Interviewer: The target is a polymerase beta nucleotidyltransferase domain-containing protein: MKVQDYKFYNDLISQIVVEEVWLFGSRARNDNQDRADIDLAIVCHNATTKDWLKLQEIVDNADTLLKIDCIRLDELEDSSDLKLSIIREGVKLYERS

The starting antibody Fv, numbered sequentially along each chain, is: VH: QVQLQESGPGLVKPSQTLSLTCTVSGYSISSYFNVNWIRQHPGKGLEWIGYIAYSGRTAYNPSLKSRVTISRDTSKNQFSLKLSSVTAADTAVYYCARSQNYGFYWGQGTLVTVSS VL: DVVMTQSPLSLPVTLGQPASISCRSSQSVLSSFGSYRLEWFQQRPGQSPRLLIYGASSRASGVPDRFSGSGSGTDFTLKISRVEAEDVGVYYCYQASENTATFGQGTKLEIK

Structure prediction before any mutation:
């Protein structure tokens, strides 16, 4: 089942503050194991604390038994190894037009 | 605060359908609420039966899948477990439990005995 | 299907001493970002289970810091640094995939 098939994904991208959603980790490498975690990074430059808590609520209650790791990409330092890895190796699933 | 409470008949006859209800208080289940059913045979360990996600998606233990239905009724803030064609081997304490990415919260459990 | 194997199944411990419980999965529990789909539950006598550890190593709310989890891949450990009388009970490891979840057999911790 692809990440885009989950209802929580559609609930995330429906939030107006969400600019981009990136998939990273083993699923971005096209690993087909049904046991793989879902690793997401969200770009939301204009999100307030309340907005971010809402996004965390959506992820915390995702419609899957799988573990979901979710980070805020726009708050990582541009030089961080993690941010560079996500941009280099990740897959952008969503971008607001 | 959210609370879960299992209810149903404590005694079920062989070949009948075991039917249990999980009642939720303090939160609407039409929101983000995923429920698992788990059982524990007398003196034994825990066995996952299945779950229903807030999207309506279900998944079931392969060993039970042919006999299990999990559903929800948002108008009553309730989840249901139905297990068909029961035998004495289905005697257990049955739990409903809310699962989240960073949390897992159990009801009190209810004993169901399958006996003639 | 994934099989979760706990060791030991019975663990008598002297009060104040450490305890260690192992859990091995028959298939790798994958982690991309330093978390794992492995949980530990505690069931005290006559009570419902409660969550102790999520993501292999993170303590749930209200869990004392004498409980810790570690491990990766297929091998995971729950440790209690100093066993107290209230720690008596059965401990279960648990993992989930997209379509199924599995508990270990349980480890009964009791005071000598």
């Amino acid at each position: 089942m692809k990440v885009q098939d989950y209802k929580f994904y559609n609930d995330l991208i429906s939030q107006i503050v969400v600019e981009e959603v990136w998939l990273f980790g083993s699923r971005a490498r096209n690993d087909n194991q049904d046991r793989a975690d879902i690793d997401l990074a969200i770009v939301c430059h204009n999100a307030t604390t309340k907005d971010w808590l809402k996004l965390q609520e959506i992820v915390d209650n995702a419609d899957t038994l799988l573990k979901i790791d979710c980070i805020r990409l726009d708050e990582l330092e541009d030089s961080s190894d993690l941010k560079l890895s996500i941009i280099r190796e990740g897959v952008k699933l969503y971008e607001r037009s | 605060q959210v609370q879960l409470q299992e209810s149903g008949p404590g005694l079920v006859k062989p070949s009948q359908t075991l039917s249990l209800t999980c009642t939720v208080s303090g939160y609407s289940i039409s929101s983000y609420f995923n429920v698992n059913w788990i059982r524990q045979h007398p003196g034994k360990g825990l066995e996952w039966i299945g779950y229903i996600a807030y999207s309506g998606r279900t998944a079931y233990n392969p060993s039970l899948k042919s006999r299990v239905t999990i559903s929800r009724d948002t108008s009553k803030n309730q989840f249901s477990l139905k297990l068909s064609s029961v035998t004495a081997a289905d005697t257990a304490v049955y739990y409903c439990a809310r699962s989240q990415n960073y949390g897992f919260y159990w009801g009190q459990g209810t004993l169901v005995t399958v006996s003639s | 299907d994934v099989v979760m194997t706990q060791s030991p199944l019975s663990l008598p411990v002297t009060l104040g001493q450490p305890a260690s419980i192992s859990c091995r999965s028959s298939q790798s529990v994958l982690s991309s970002f330093g978390s794992y789909r492995l949980e530990w539950f505690q069931q005290r006598p006559g009570q419902s289970p409660r969550l102790l550890i999520y993501g292999a190593s993170s303590r749930a709310s209200g869990v004392p810091d004498r409980f810790s989890g570690s491990g990766s891949g297929t091998d995971f450990t729950l440790k209690i640094s100093r066993v107290e009388a209230e720690d008596v009970g059965v401990y279960y490891c648990y993992q989930a995939s997209e379509n199924t979840a599995t508990f270990g057999q349980g480890t009964k911790l009791e005071i000598k």

Designer: All structures and binding effects here are computed, not measured, and may be mistaken.

Interviewer: What do heavy Y51T and Y54H in CDR-H2 do?

Designer: They are predicted to destabilize the complex greatly. Heavy Tyr51 rests against target Thr64 and Leu65, while heavy Tyr54 touches Lys7, Ala62 and Asp63 and hydrogen-bonds to Asp11 and the Phe8 backbone. Smaller side chains probably cannot cover that surface, though the mutant has no reliable placement to inspect.

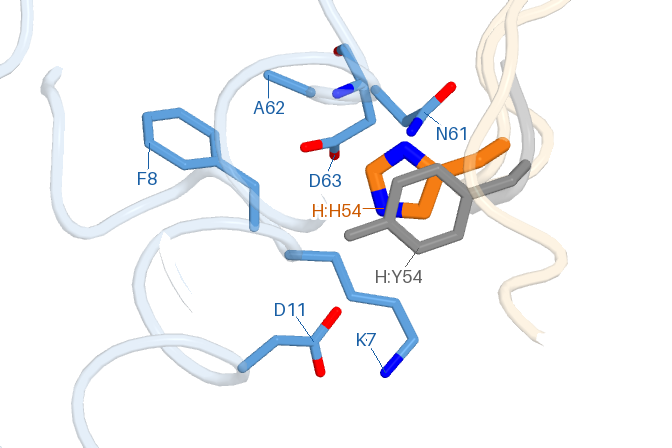
Heavy Y54H overlaid on the earlier pose near target Lys7, Asp11 and Asp63, with the old side chain gray, the new orange and target residues blue. These views use one predicted model apiece and draw its polar contacts as dashes; the text goes by what most predictions agree on, which may be fewer bonds.

Interviewer: And heavy S99Q in CDR-H3 with light F33R in CDR-L1?

Designer: That is a predicted gain. Heavy Ser99 has no steady partner, but the longer glutamine hydrogen-bonds to the target's Thr64 backbone. Light Arg33 gives up phenylalanine's contacts with target Ile71 and Leu82, keeps Phe24, and forms a salt bridge with Asp69. Either new bond could help, and both mutations enter the best design so far.

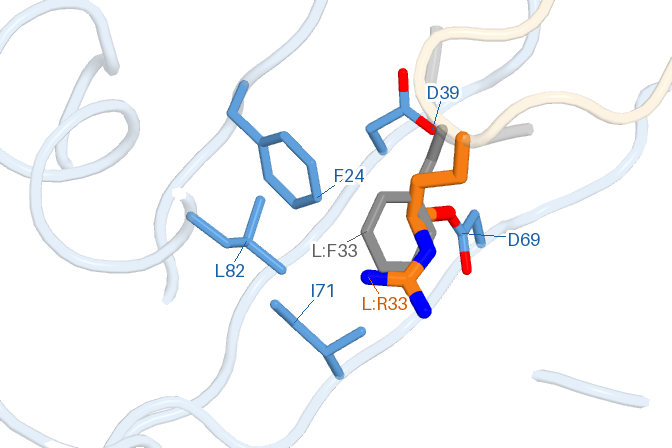
Light F33R near target Phe24, Asp69, Ile71 and Leu82.

Interviewer: What about heavy Y32D in CDR-H1 with heavy S55Q in CDR-H2?

Designer: Predicted affinity is far lower, and the binding geometry is uncertain. Heavy Tyr32 lies against target Glu57, Ile58 and Asn61, and heavy Ser55 hydrogen-bonds to Asp63. Aspartate might repel Glu57, or glutamine might crowd the serine's site.

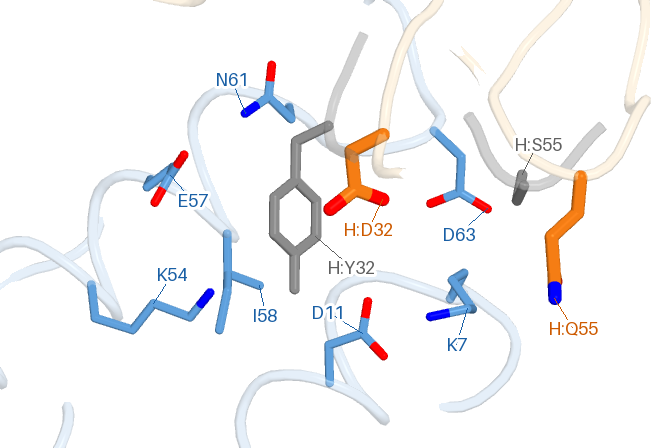
Heavy Y32D and S55Q near target Glu57, Asn61 and Asp63.

Interviewer: Suppose heavy S55L comes with light S28R in CDR-L1?

Designer: This is a much poorer predicted binder. Leucine still touches target Lys7 but cannot hydrogen-bond to Asp63, and neighboring heavy Tyr54 loses its bond to the Phe8 backbone. Light position 28 keeps its backbone bond to target Arg35, so I suspect the leucine more.

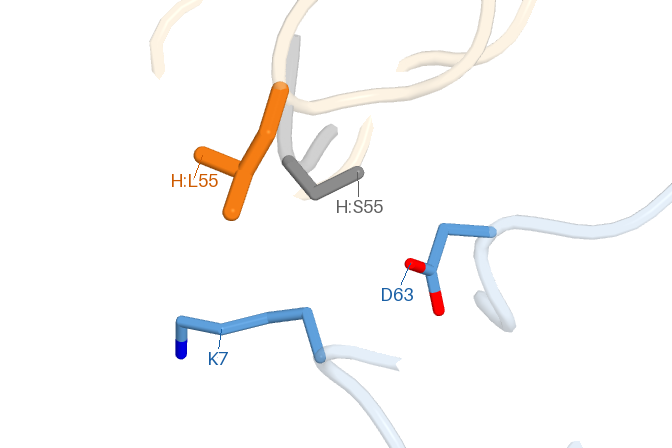
Heavy S55L beside target Lys7 and Asp63.

Interviewer: How do heavy Y102F in CDR-H3 and light A96E in CDR-L3 fare?

Designer: They bring a predicted loss. Heavy position 102 trades contact with target Lys67 for a backbone bond to Asp60. Light Glu96 stays against target Leu65 and forms a salt bridge with Lys67, but light Ser35 and Arg37 lose hydrogen bonds nearby. Placing a charge against leucine may cost more than the bridge returns.

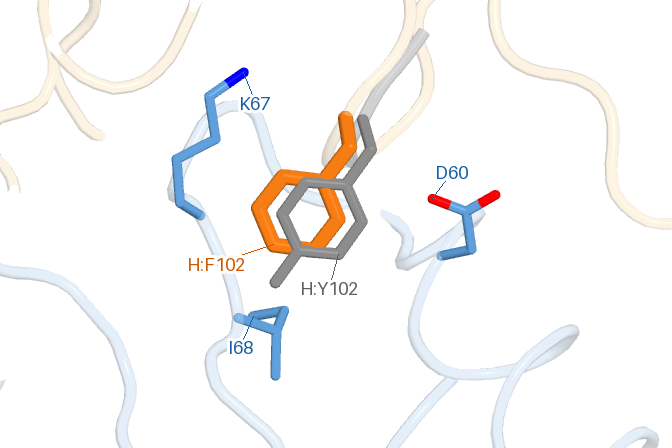
Heavy Y102F near target Asp60 and Lys67.

Interviewer: What happens with heavy Y32G and heavy R57S, the latter in CDR-H2?

Designer: Predicted affinity is about unchanged. Glycine only grazes target Asn61, and serine loses arginine's contacts with Met1 and Tyr6 and its salt bridge to Asp63. Both original side chains seem dispensable, although new contacts elsewhere may compensate. The best design so far stays as it is.

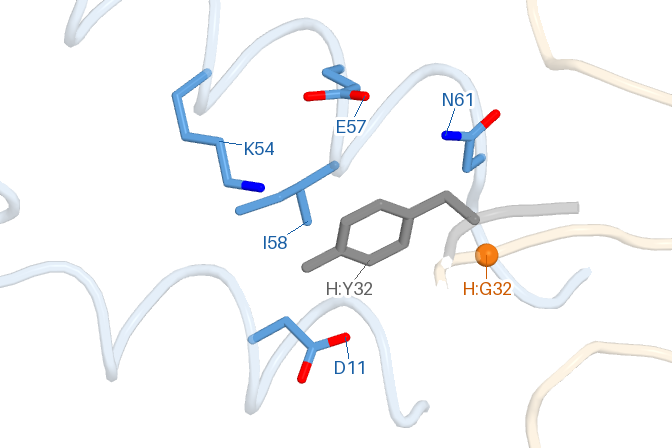
Heavy Y32G near target Glu57, Ile58 and Asn61.

Interviewer: And heavy Q100N with Y102K, both in CDR-H3?

Designer: The prediction is essentially neutral, so neither is kept. The shorter amide preserves the hydrogen bond to target Asn61, which may be all that is needed there. Lysine drops tyrosine's contact with target Lys67 and just brushes Asp60.

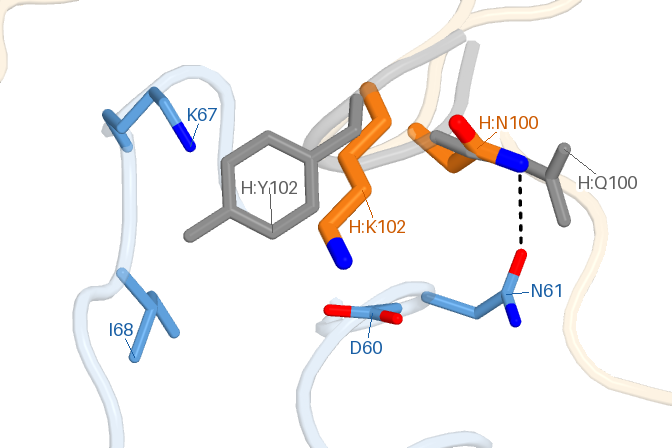
Heavy Q100N and Y102K near target Asp60, Asn61 and Lys67.

Interviewer: What follows from heavy N34F in CDR-H1 with light A96Y?

Designer: A large predicted loss, with no dependable pose. Heavy Asn34 hydrogen-bonds to the backbone of target Asn61 and Ala62, which a phenyl ring cannot do. Tyrosine may also be too large for light Ala96's place against target Leu65.

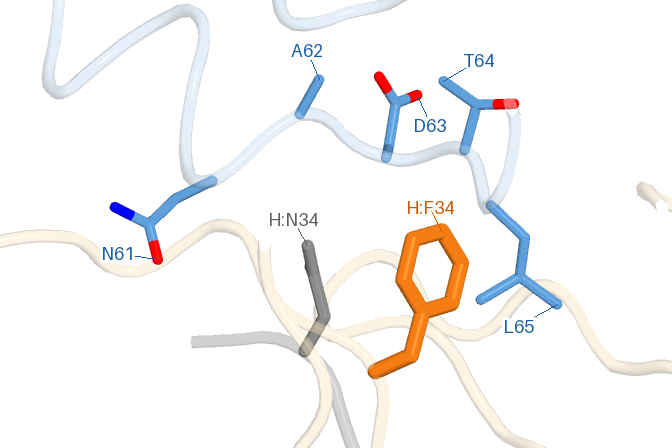
Heavy N34F beside target Asn61 and Ala62.

Interviewer: How about heavy Q99L with light R33F?

Designer: The pair is predicted to destabilize the complex sharply. Leucine loses the bond to the target's Thr64 backbone. Phenylalanine recovers Ile71 and Leu82 but forfeits the Asp69 salt bridge. This supports the polar pair without showing which member matters more.

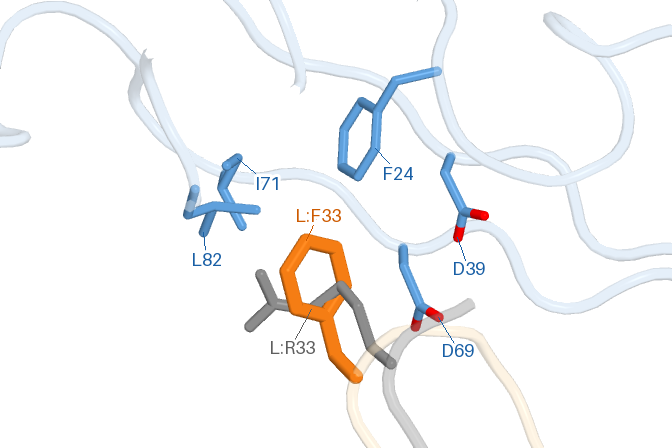
Light R33F near target Phe24, Asp69, Ile71 and Leu82.

Interviewer: What if heavy Y102K is paired with light L30N in CDR-L1?

Designer: Predicted binding hardly moves, and neither is adopted. Heavy Lys102 bonds to target Asp60 through its backbone, which needs no particular side chain. Light position 30 only skims target Ala36 and Asp37, with asparagine also brushing Ser26 and Asp31, so it appears peripheral.

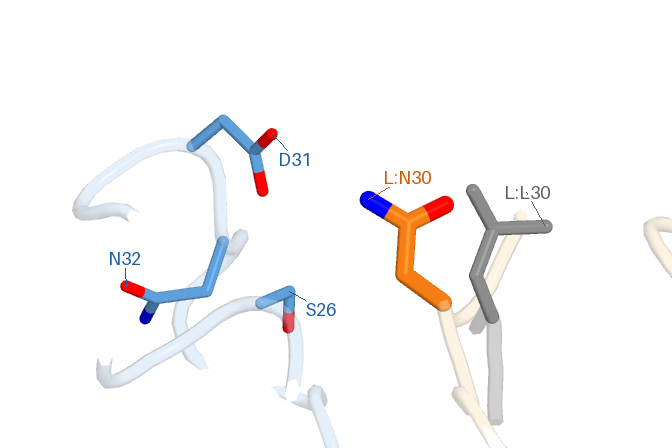
Light L30N near target Ser26 and Asp31.

Interviewer: And heavy R57F with light G55H in CDR-L2?

Designer: Predicted affinity falls steeply. Phenylalanine replaces arginine's polar bonds with packing against target Asp63 and Thr64, histidine settles against Lys67, and heavy Asn34's bonds rearrange. Since serine is tolerated at heavy 57, the bulk of either ring is a likelier cause than the missing salt bridge.

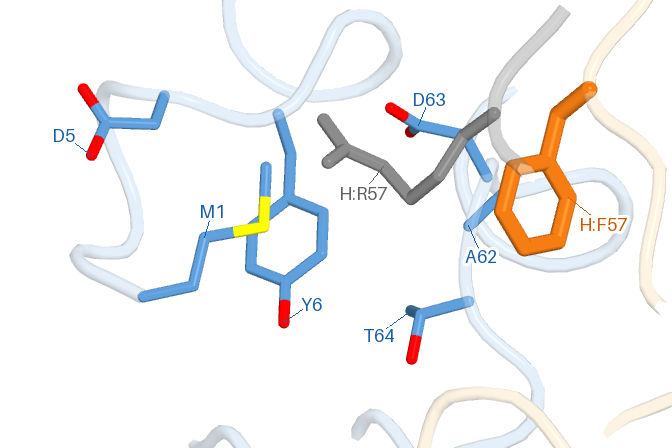
Heavy R57F near target Met1, Tyr6, Asp63 and Thr64.

Interviewer: What do heavy N34Y and Y51W give?

Designer: A far poorer predicted binder, with no trustworthy placement. Both enlarge residues facing the target's Asn61 to Leu65 stretch. They may crowd it, and tyrosine probably cannot reproduce asparagine's bonds to the backbone.

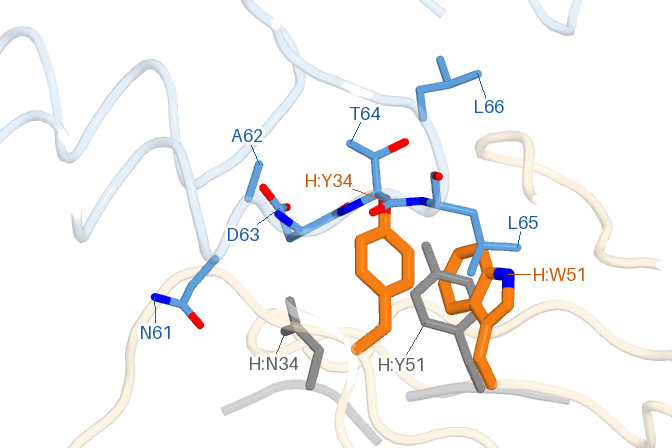
Heavy N34Y and Y51W overlaid on the earlier pose near target Asn61, Ala62, Thr64 and Leu65.

Interviewer: What about heavy Y27F in CDR-H1 with light E98V in CDR-L3?

Designer: The predicted loss is large. Valine keeps target Leu66 and the backbone bond to Asp34, but loses glutamate's contact with Met1 and hydrogen bond to Tyr6. Heavy position 27 loses only a faint touch on target Glu57, making valine the likelier cause.

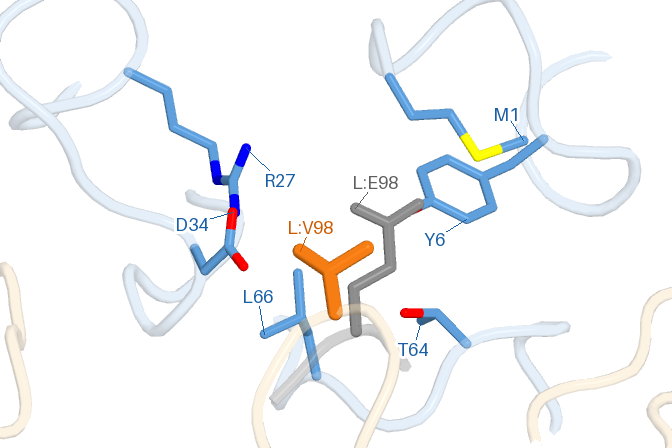
Light E98V near target Met1, Tyr6, Asp34 and Leu66.

Interviewer: And heavy Y32T with light S97E in CDR-L3?

Designer: There is no appreciable predicted change, so neither carries forward. Threonine keeps only target Asn61, again suggesting the ring is optional. Glutamate touches target Arg35 without a salt bridge. Heavy Ser55 also loses its bond to target Asp63, so that bond alone seems inessential.

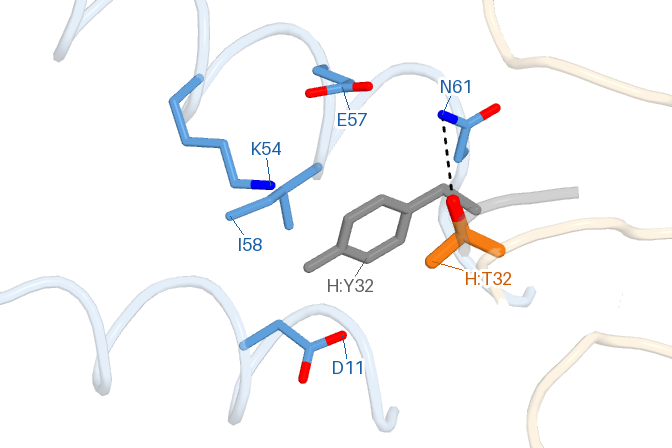
Heavy Y32T near target Glu57, Ile58 and Asn61.

Interviewer: How does heavy A53R in CDR-H2 fare with light R33I?

Designer: Predicted affinity is much lower, and the pose is unresolved. Heavy Ala53 sits against target Asp63, where arginine may not fit despite its complementary charge. Isoleucine cannot keep light Arg33's salt bridge to target Asp69.

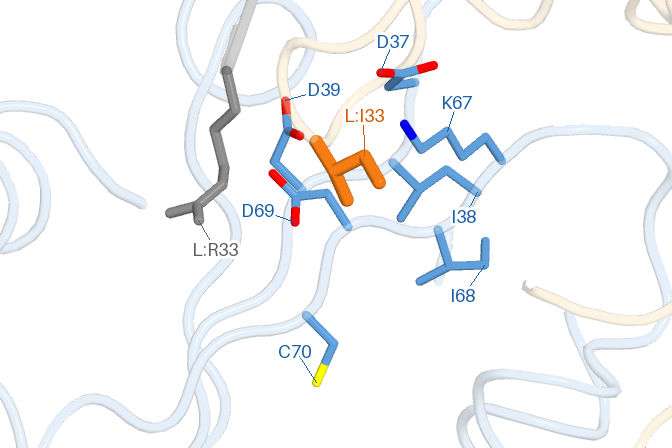
Light R33I overlaid on the earlier pose near target Asp39 and Asp69.

Interviewer: What about light Y36G in CDR-L1 with light G55P?

Designer: They are predicted to stabilize the complex, and both join the best design so far. Proline rests against target Lys67, which glycine only grazes. Light position 36 has no steady target contact either way, but removing its ring may let neighbors shift. Light Ser35 and Arg37 release Lys67, while light Glu39 gains a salt bridge to it and heavy Asn101 a backbone hydrogen bond.

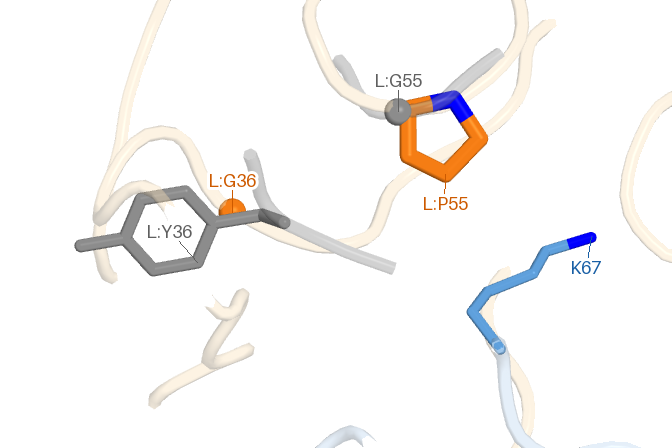
Light G55P and Y36G with target Lys67.

Interviewer: And heavy N36V in CDR-H1 with heavy R98K in CDR-H3?

Designer: That is a large predicted loss. Valine loses a marginal contact with target Leu65, and lysine keeps arginine's hydrogen bond to Asn61. However, heavy Gln100 and Asn101 lose contacts with target Asp60 and Asn61, so the original residues may support CDR-H3's shape.

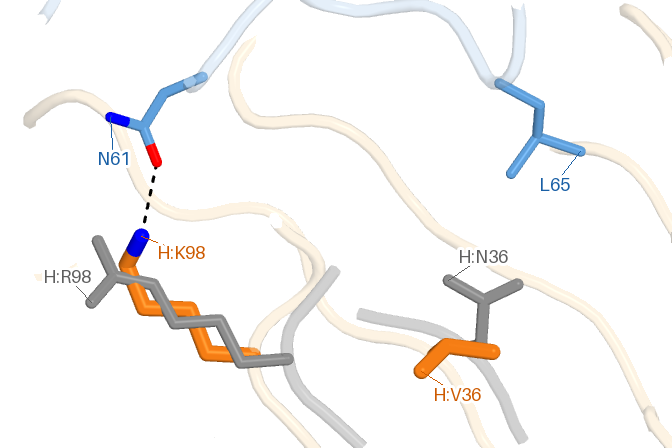
Heavy R98K and N36V near target Asn61 and Leu65.

Interviewer: Which design is best overall?

Designer: The one with heavy S99Q and light F33R, Y36G and G55P, a far better predicted binder than the start: VH: QVQLQESGPGLVKPSQTLSLTCTVSGYSISSYFNVNWIRQHPGKGLEWIGYIAYSGRTAYNPSLKSRVTISRDTSKNQFSLKLSSVTAADTAVYYCARQQNYGFYWGQGTLVTVSS VL: DVVMTQSPLSLPVTLGQPASISCRSSQSVLSSRGSGRLEWFQQRPGQSPRLLIYPASSRASGVPDRFSGSGSGTDFTLKISRVEAEDVGVYYCYQASENTATFGQGTKLEIK

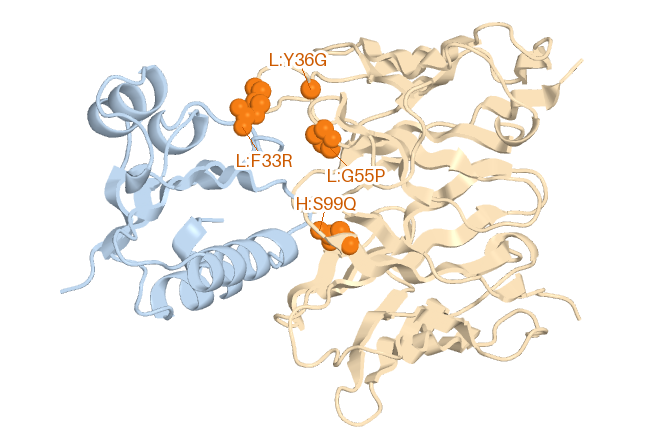
The final complex, with the target pale blue, the binder pale orange and side chains that differ from the start as orange spheres.

Interviewer: What does this target want from a binder?

Designer: The predictions favor a close fit along target Asp60 to Asp69. Its backbone takes hydrogen bonds from the amides of heavy Asn34, Gln99 and Asn101, while heavy Arg98 and an amide at heavy 100 hold Asn61. Heavy Tyr51 and Tyr54 supply aromatic packing, with small residues at heavy 53 and 55 and light 96.

On the light chain, they favor Arg33 opposite target Asp69, Glu39 and Pro55 at Lys67, flexible Gly36, and Glu98 reaching Tyr6. Heavy 32, 57 and 102 and light 30 and 97 accept some substitutions. Because mutations come in pairs, individual roles remain inferences, but the pattern argues against adding bulk beside target Asn61 to Leu65, or replacing polar partners with hydrophobic side chains.